# Minibinder replacements against an actinomycete SRPBCC family protein

The target is an SRPBCC family protein from Actinomycetes, possibly one domain of it.

Target sequence: MPLPIVGTLFYSGPPLHVLHDDYAKQGRIDDRAPVVAAAEVDVDAPPATVWRLLSDVAAWPSWNTDIKSVTLDPAVAVDAAFHWKNGASSIRSRFAVVAAERELTWTGVSTGIRAVHRNTLEPLPGGGVRLRSEESMAAPLIGVIFPSGVLQRSLRKWVEQLKRTAEAA

Starting binder: MIKLDDGYSLEVVSIIKEEEFTALSGMVYDKDNKLVALGNLTLYNDGEFDFVVPPLDKKNAEDIKKEFIEAAIEILEKEKKQ

Computed backbone of the complex, before any changes:
């Protein structure tokens, strides 16, 4: 008699390719994931400025204090891979959406965690842009290991550092 | 339950097999069957790996992490073969 507890308590999430093709590429994160967060900020800078900072992933370490390195192969394009180090985490990612001045979204894996990180830009009246970043992370036991509050703080820092950099440009 | 060194044991919670990696989630217990850590480890096809092992027993955290990593890699390498 195995109880059905494993399926409900140990949510593993979709396989990475399903997450990539059926969630990330479709404008969605995995809302059923045990770890989900979002952050949003209004940036007083042109959408092109914000897009440049967001999409030049090799330059992320120059403005994000936690990101140590980004290795991109070959370029920022749909389905292109990149490997990056964010704090102590080494992450293997692949772009799902590359829509200039509108959206940059990727999927990734680190420590058994499969994630969708979706960044969207919405033009504001008066020439600014609303940057929204949202992320889902799934793995067994992840809610104990990496609570949503930790992810929330990471996303807040991400959008605020990008805002500061864009507005200073 | 897999026996490790120094009376530790590992309970494998899940093994995830995907095209580019395999991953293991587990719980580590001490000689008195007290839960002393949780761990996740990913083994990539190129032989690199990453992990997170938040300790519940901070006094022995480095030993517990080492035992988990060594056991998880061994298990996952066997899983990659079939």
């Amino acid at each position: 008699m195995p109880l059905p507890i494993v399926g409900t308590l140990f949510y593993s999430g979709p396989p990475l390719h399903v997450l990539h093709d059926d969630y990330a590429k479709q404008g969605r994160i995995d809302d059923r994931a045990p770890v989900v967060a979002a952050a949003e900020v209004d940036v007083d800078a042109p959408p092109a400025t914000v897009w440049r900072l967001l999409s030049d992933v090799a330059a992320w370490p120059s403005w994000n204090t936690d990101i140590k390195s980004v290795t991109l192969d070959p370029a920022v394009a749909v389905d292109a891979a990149f490997h990056w180090k964010n704090g102590a985490s080494s992450i293997r990612s692949r772009f799902a959406v590359v829509a200039a001045e509108r959206e940059l979204t990727w999927t990734g894996v680190s420590t058994g965690i499969r994630a969708v990180h979706r960044n969207t830009l919405e033009p504001l009246p008066g020439g600014g842009v609303r940057l929204r970043s949202e992320e889902s992370m799934a793995a067994p036991l992840i809610g104990v290991i990496f609570p949503s509050g930790v992810l929330q703080r990471s996303l807040r820092k991400w959008v605020e550092q990008l805002k500061r950099t864009a507005e200073a440009a | 339950m897999i026996k490790l060194d120094d009376g530790y044991s590992l309970e494998v919670v899940s093994i995830i097999k995907e095209e580019e990696f395999t991953a293991l989630s587990g719980m580590v217990y001490d000689k008195d069957n007290k839960l002393v850590a949780l761990g996740n480890l990913t083994l990539y096809n190129d032989g690199e790996f990453d992990f997170v092992v938040p300790p519940l027993d901070k006094k022995n955290a480095e030993d517990i992490k080492k035992e988990f990593i060594e056991a998880a890699i061994e298990i996952l390498e066997k899983e990659k073969k079939q």

All structures and binding outcomes here are computed predictions, not experimental measurements.

## Round 1: E to L at position 20, L to G at position 38, D to S at position 50

This triple mutant is predicted to bind far more loosely than the starting design, our incumbent. Originally, binder E20 forms a salt bridge with target R94, binder L38 rests against target V144, and binder D50 meets target S110 and T111. The mutant cannot be placed reliably, so its contacts are unknown and no single replacement can be blamed.

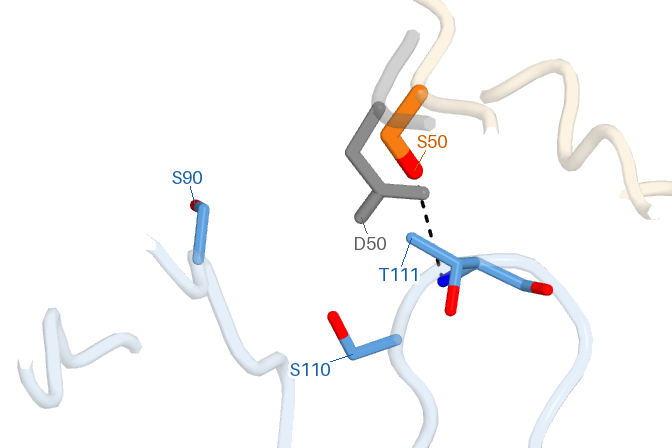
D to S at position 50 near target S90, S110 and T111, with the old side chain gray, the new one orange and target residues blue. These views use one predicted model apiece and draw its polar contacts as dashes; the discussion ignores those that don't recur across predictions.

## Round 2: E to Y at position 48, F to L at position 51

This mutant should bind much less avidly than the incumbent. Binder E48 pairs with target R92, whereas neutral tyrosine hardly reaches it. Binder position 51 only grazes target T111 either way, so the lost salt bridge is the more visible suspect.

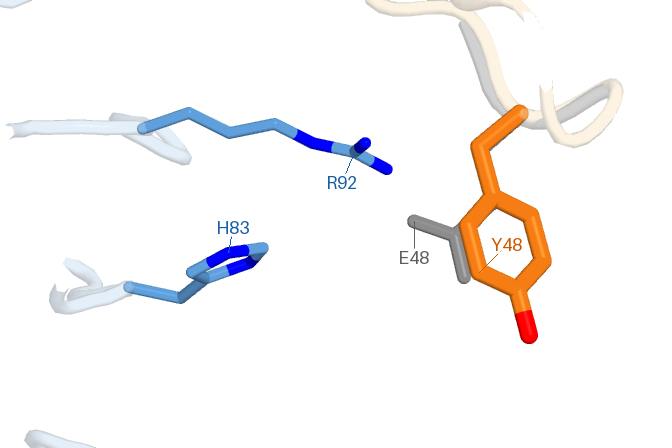
E to Y at position 48 near target H83 and R92.

## Round 3: E to F at position 18, E to Q at position 20

The model expects binding to fall sharply from the incumbent's level. Binder E18 lies against target P15 and L16 and hydrogen-bonds to the latter's backbone, while binder E20 pairs with target R94. Removing both acids may cost polar anchoring, but no dependable pose emerges to check this.

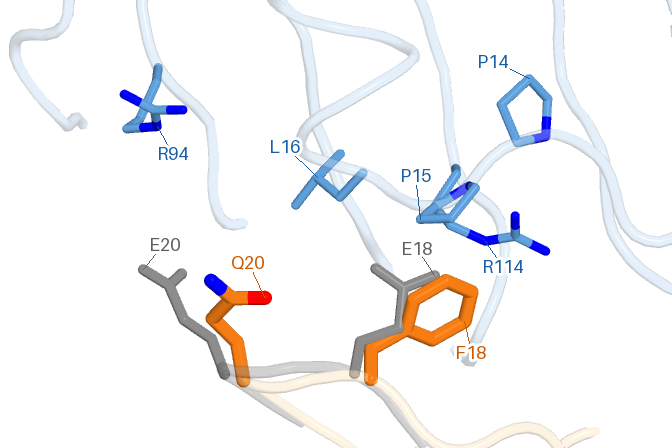
E to F at position 18 and E to Q at position 20 near target P15, L16, R94 and R114.

## Round 4: T to N at position 42, E to I at position 48

These replacements likely disfavor complex formation relative to the incumbent. Binder N42 keeps threonine's hydrogen bond to the target G112 backbone, but binder I48 cannot form a salt bridge with target R92. That bridge has now vanished in two setbacks, suggesting the charge matters.

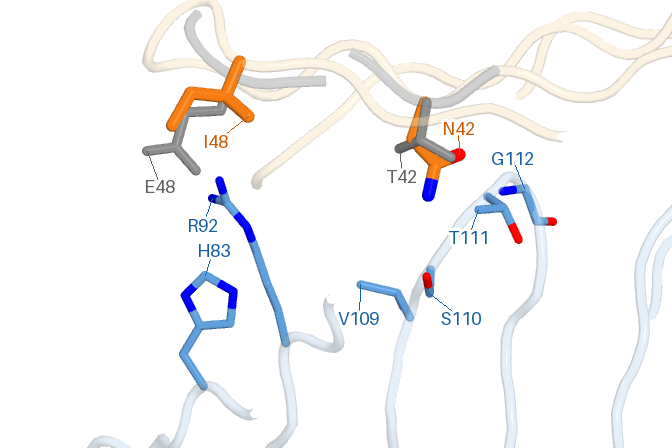
T to N at position 42 and E to I at position 48 near target R92, T111 and G112.

## Round 5: E to A at position 18, Y to F at position 44

The resulting binder is predicted to be far looser than the incumbent. Alanine removes the binder carboxylate beside target P15 and L16, while phenylalanine removes only a hydroxyl from the ring against target R92. The former is chemically more drastic, though without a trustworthy pose the cause stays open.

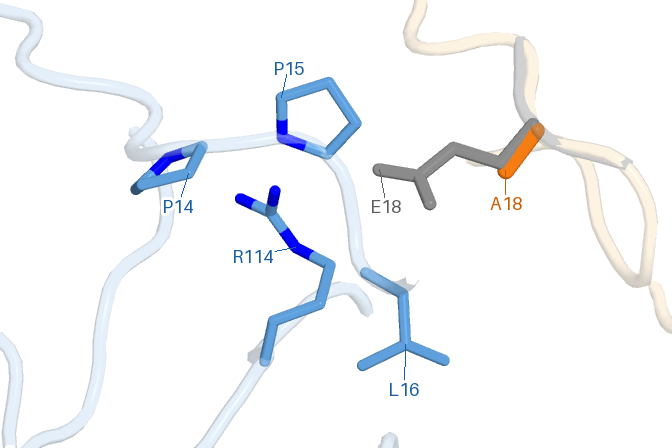
E to A at position 18, laid onto the earlier design's pose, near target P15, L16 and R114.

## Round 6: Y to F at position 44, D to S at position 50, V to I at position 52

This mutant should bind more avidly than the incumbent, and it takes over. Binder F44 still meets target R92 and adds target V109. Binder S50 keeps the hydrogen bond to the target T111 backbone and gains one to target S110. Binder I52, a carbon larger than valine, reaches target F146 as well as T111 and I145.

Better nonpolar coverage around a small polar residue plausibly helps, but the credit is shared. F44 and S50 both appeared in earlier setbacks, so neither is harmful in every context.

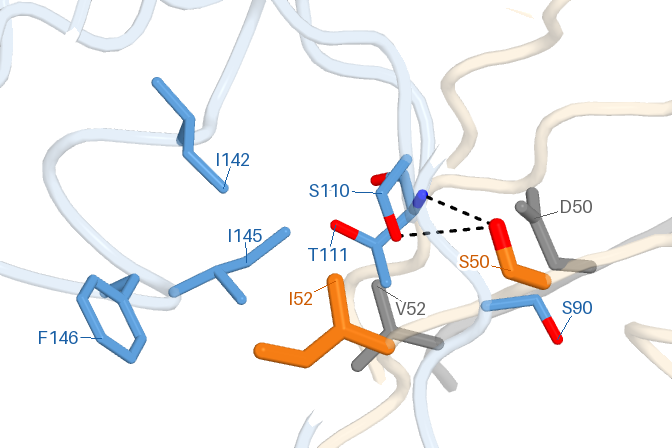
D to S at position 50 and V to I at position 52 near target S110, T111, I145 and F146.

## Round 7: A to V at position 23, L to R at position 41

The model expects binding to drop steeply against the new incumbent. Binder V23 sits against target G112, which alanine only brushes. Binder R41 makes no lasting target contact, but leucine made little. Binder contacts with target S90, P140 and L141 fade elsewhere, so the harm may be indirect.

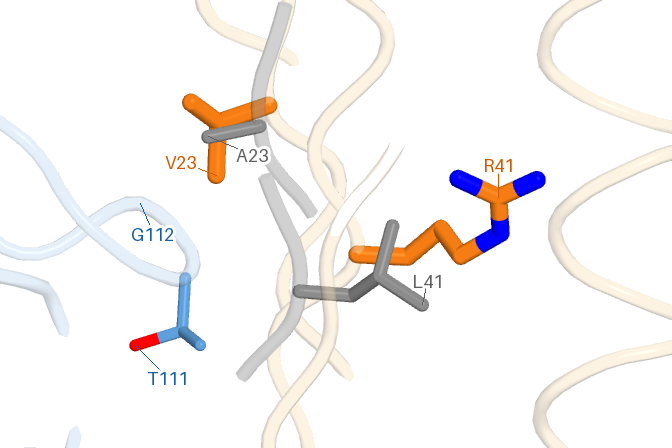
A to V at position 23 and L to R at position 41 near target T111 and G112.

## Round 8: A to L at position 23, P to K at position 54

This pair likely favors complex formation over the incumbent, and both replacements carry forward. Binder L23 reaches across target G112 to R114. Binder K54 keeps proline's contact with target I145, adds target V144 and hydrogen-bonds to its backbone. Longer side chains seem to bridge these gaps, though neither is tested alone. The salt bridge from binder E20 to target R94 disappears, so it looks dispensable here.

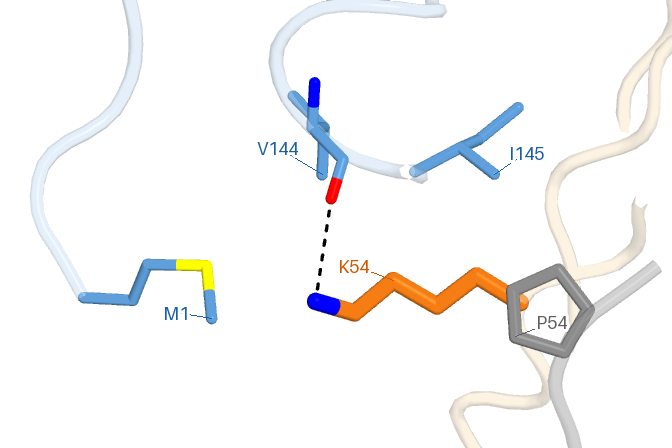
P to K at position 54 near target V144 and I145.

## Round 9: F to P at position 51, I to V at position 75

The resulting binder is predicted to be about as tight as the incumbent, which stays. Binder position 51 skims target T111 before and after, and position 75, in the binder's helix, has no stable target contact. Proline often disrupts strands, yet here neighboring contacts merely reshuffle.

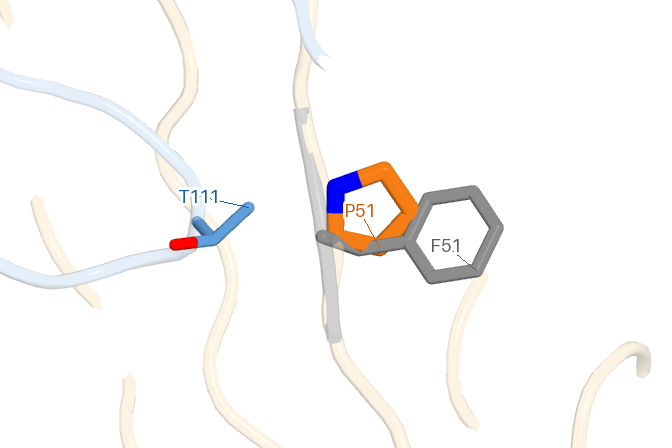
F to P at position 51 near target T111.

## Round 10: M to V at position 27, F to L at position 44, D to Y at position 46

This mutant should bind far less avidly than the incumbent. Binder Y46 loses aspartate's salt bridge to target R92, and binder L44 leaves target R92 and V109 for T111. The pose shifts, with binder V27 meeting target F10 where methionine grazed target L141. Losing both holds on that arginine may let the binder slide.

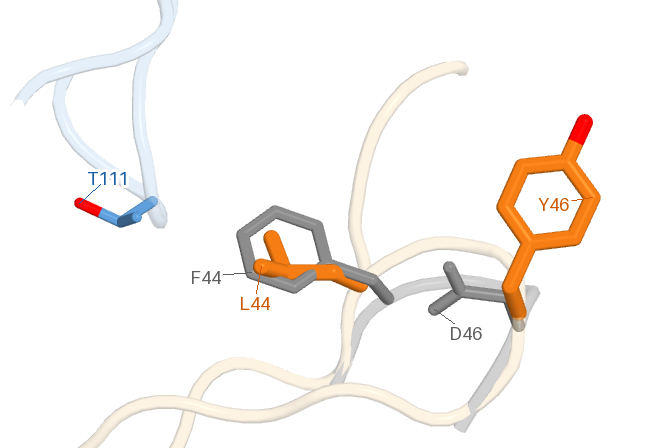
F to L at position 44 and D to Y at position 46 near target T111, with the old binder laid onto the new pose.

## Round 11: E to L at position 18, F to L at position 21

The model expects binding to fall well below the incumbent's. By now binder E18 also forms a salt bridge with target R114; leucine loses this along with the contacts to target P15 and L16. Binder F21 spans target L16, V109 and R114, but L21 retains only V109. Both replacements thus strip the same patch.

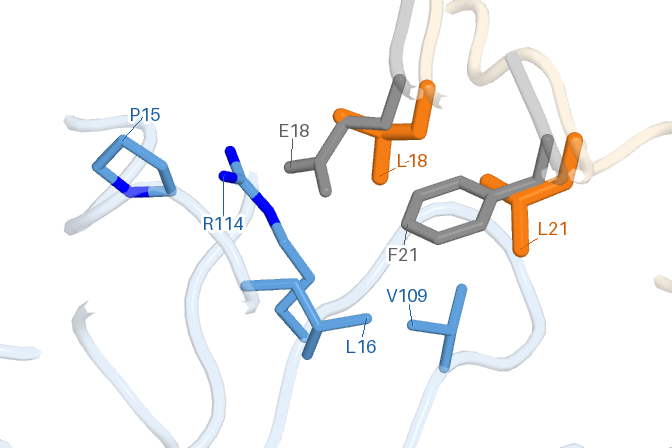
E to L at position 18 and F to L at position 21 near target P15, L16, V109 and R114.

## Round 12: I to L at position 16, E to Q at position 18

Relative to the incumbent, this pair likely disfavors complex formation strongly. Binder Q18 still hydrogen-bonds to the target L16 backbone but, being neutral, loses the salt bridge to target R114. The binder's new leucine also scarcely meets that arginine, which isoleucine pressed against. A weakened hold on target R114 is the probable cost.

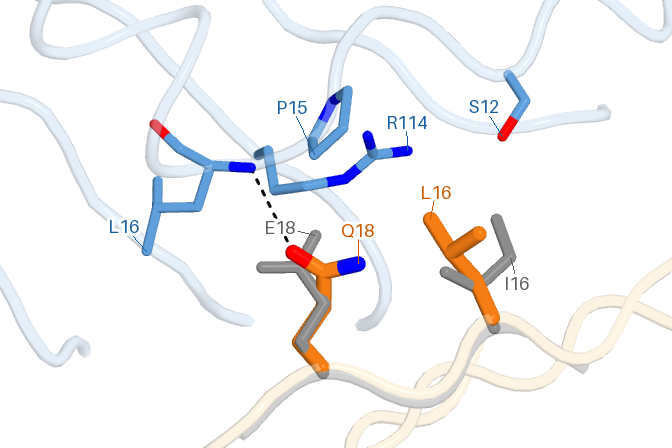
E to Q at position 18 and I to L at position 16 near target S12, P15, L16 and R114.

## Round 13: F to L at position 44, S to Y at position 50

This binder is predicted to be much looser than the incumbent. Binder L44 keeps target R92 but loses V109. Binder Y50 gains a hydrogen bond to target R92 while giving up serine's bonds to target S110 and the S90 backbone. The bulky ring may disturb a close polar fit.

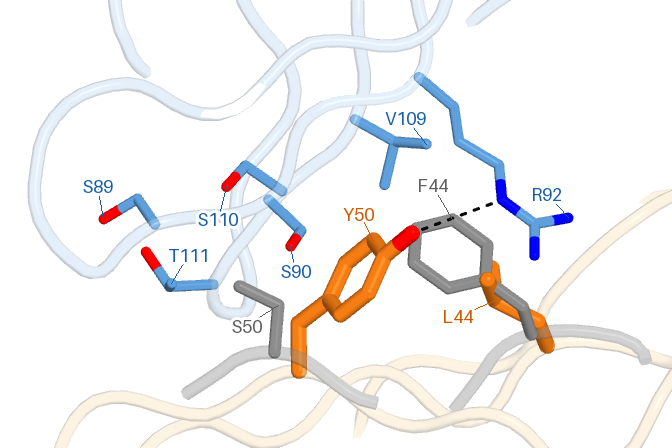
S to Y at position 50 and F to L at position 44 near target S90, R92, V109 and S110.

## Round 14: F to V at position 44, S to Q at position 50

This mutant should bind far less avidly than the incumbent. Binder V44 loses target V109 and hardly reaches R92. Binder Q50 engages only target T111, abandoning S90 and S110. Aliphatic residues at 44 and larger ones at 50 seem poorly suited, although their effects are never isolated.

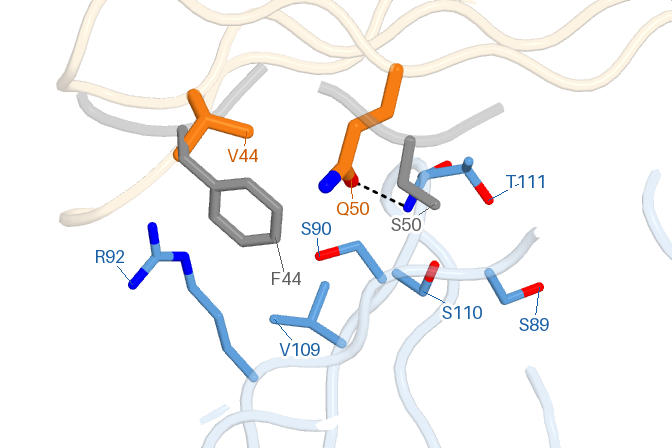
S to Q at position 50 and F to V at position 44 near target S90, R92, S110 and T111.

## Round 15: N to P at position 40, L to M at position 41, I to E at position 52

The model expects binding to fall far short of the incumbent's. Binder P40 touches target T111, G112 and I145 but cannot donate asparagine's hydrogen bond to the target P140 backbone. Binder E52 loses target I145 and F146, a greasy patch unlikely to welcome a charge. Binder position 41 remains marginal.

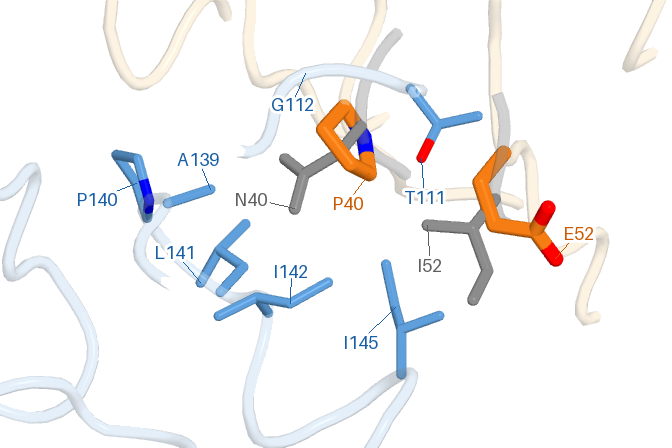
N to P at position 40 and I to E at position 52 near target T111, G112, P140 and I145.

## Round 16: S to M at position 14, L to Y at position 41

These replacements likely disfavor complex formation compared with the incumbent. Binder M14 contacts target P140 more fully than serine, and binder Y41 only brushes target G112. Those contacts do not explain the decline, but hydrogen bonds lost from binder T42 and S50 to the target backbone might.

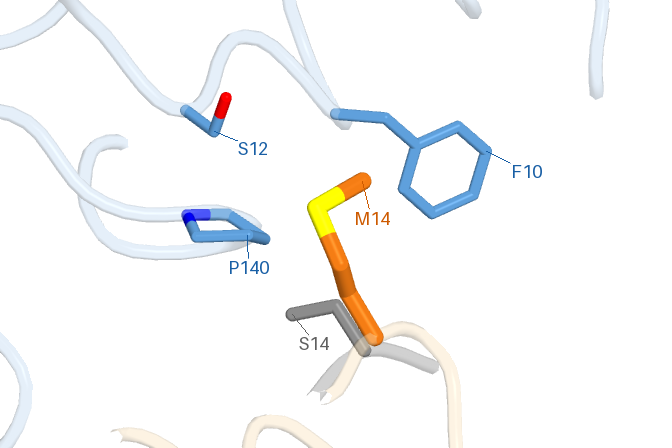
S to M at position 14 near target F10, S12 and P140.

## The final design and what the target wants

The best design comes from round 8 and is predicted to bind far better than the start, with a confidently modelled interface. It carries A to L at position 23, Y to F at position 44, D to S at position 50, V to I at position 52 and P to K at position 54.

Final binder: MIKLDDGYSLEVVSIIKEEEFTLLSGMVYDKDNKLVALGNLTLFNDGEFSFIVKPLDKKNAEDIKKEFIEAAIEILEKEKKQ

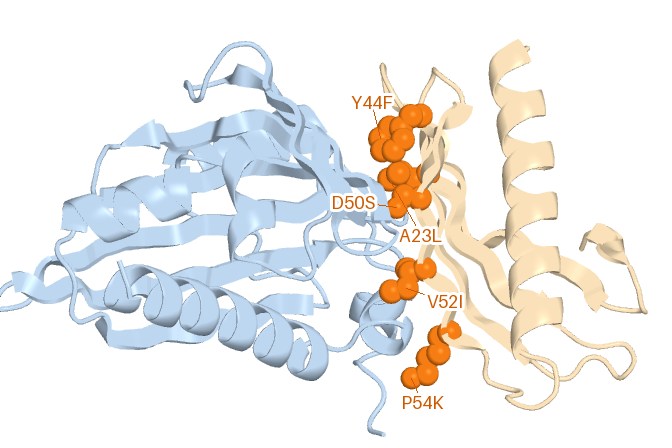
The final complex, with the target pale blue, the binder pale orange and side chains that differ from the start as orange spheres.

The predictions favor surrounding two target arginines with both charge and packing, though all the evidence comes from combined replacements. Target R114 suits binder E18 alongside nonpolar I16, F21 and L23. Target R92 suits acids at binder positions 46 and 48, with an aromatic at 44.

In the middle, the models favor compact polar binder residues, N40, T42 and S50, hydrogen-bonding to target P140, G112, S110 and S90. The hydrophobic target patch of L141, V144, I145 and F146 suits binder L38 and I52, with K54 bonding to the backbone at its edge.

The predictions argue against neutralizing binder positions 18, 46 or 48, shrinking the rings at 21 and 44, enlarging 50, or putting an acid at 52. Position 41 also deserves caution: it hardly contacts the target, yet every variant changing it is predicted to bind worse.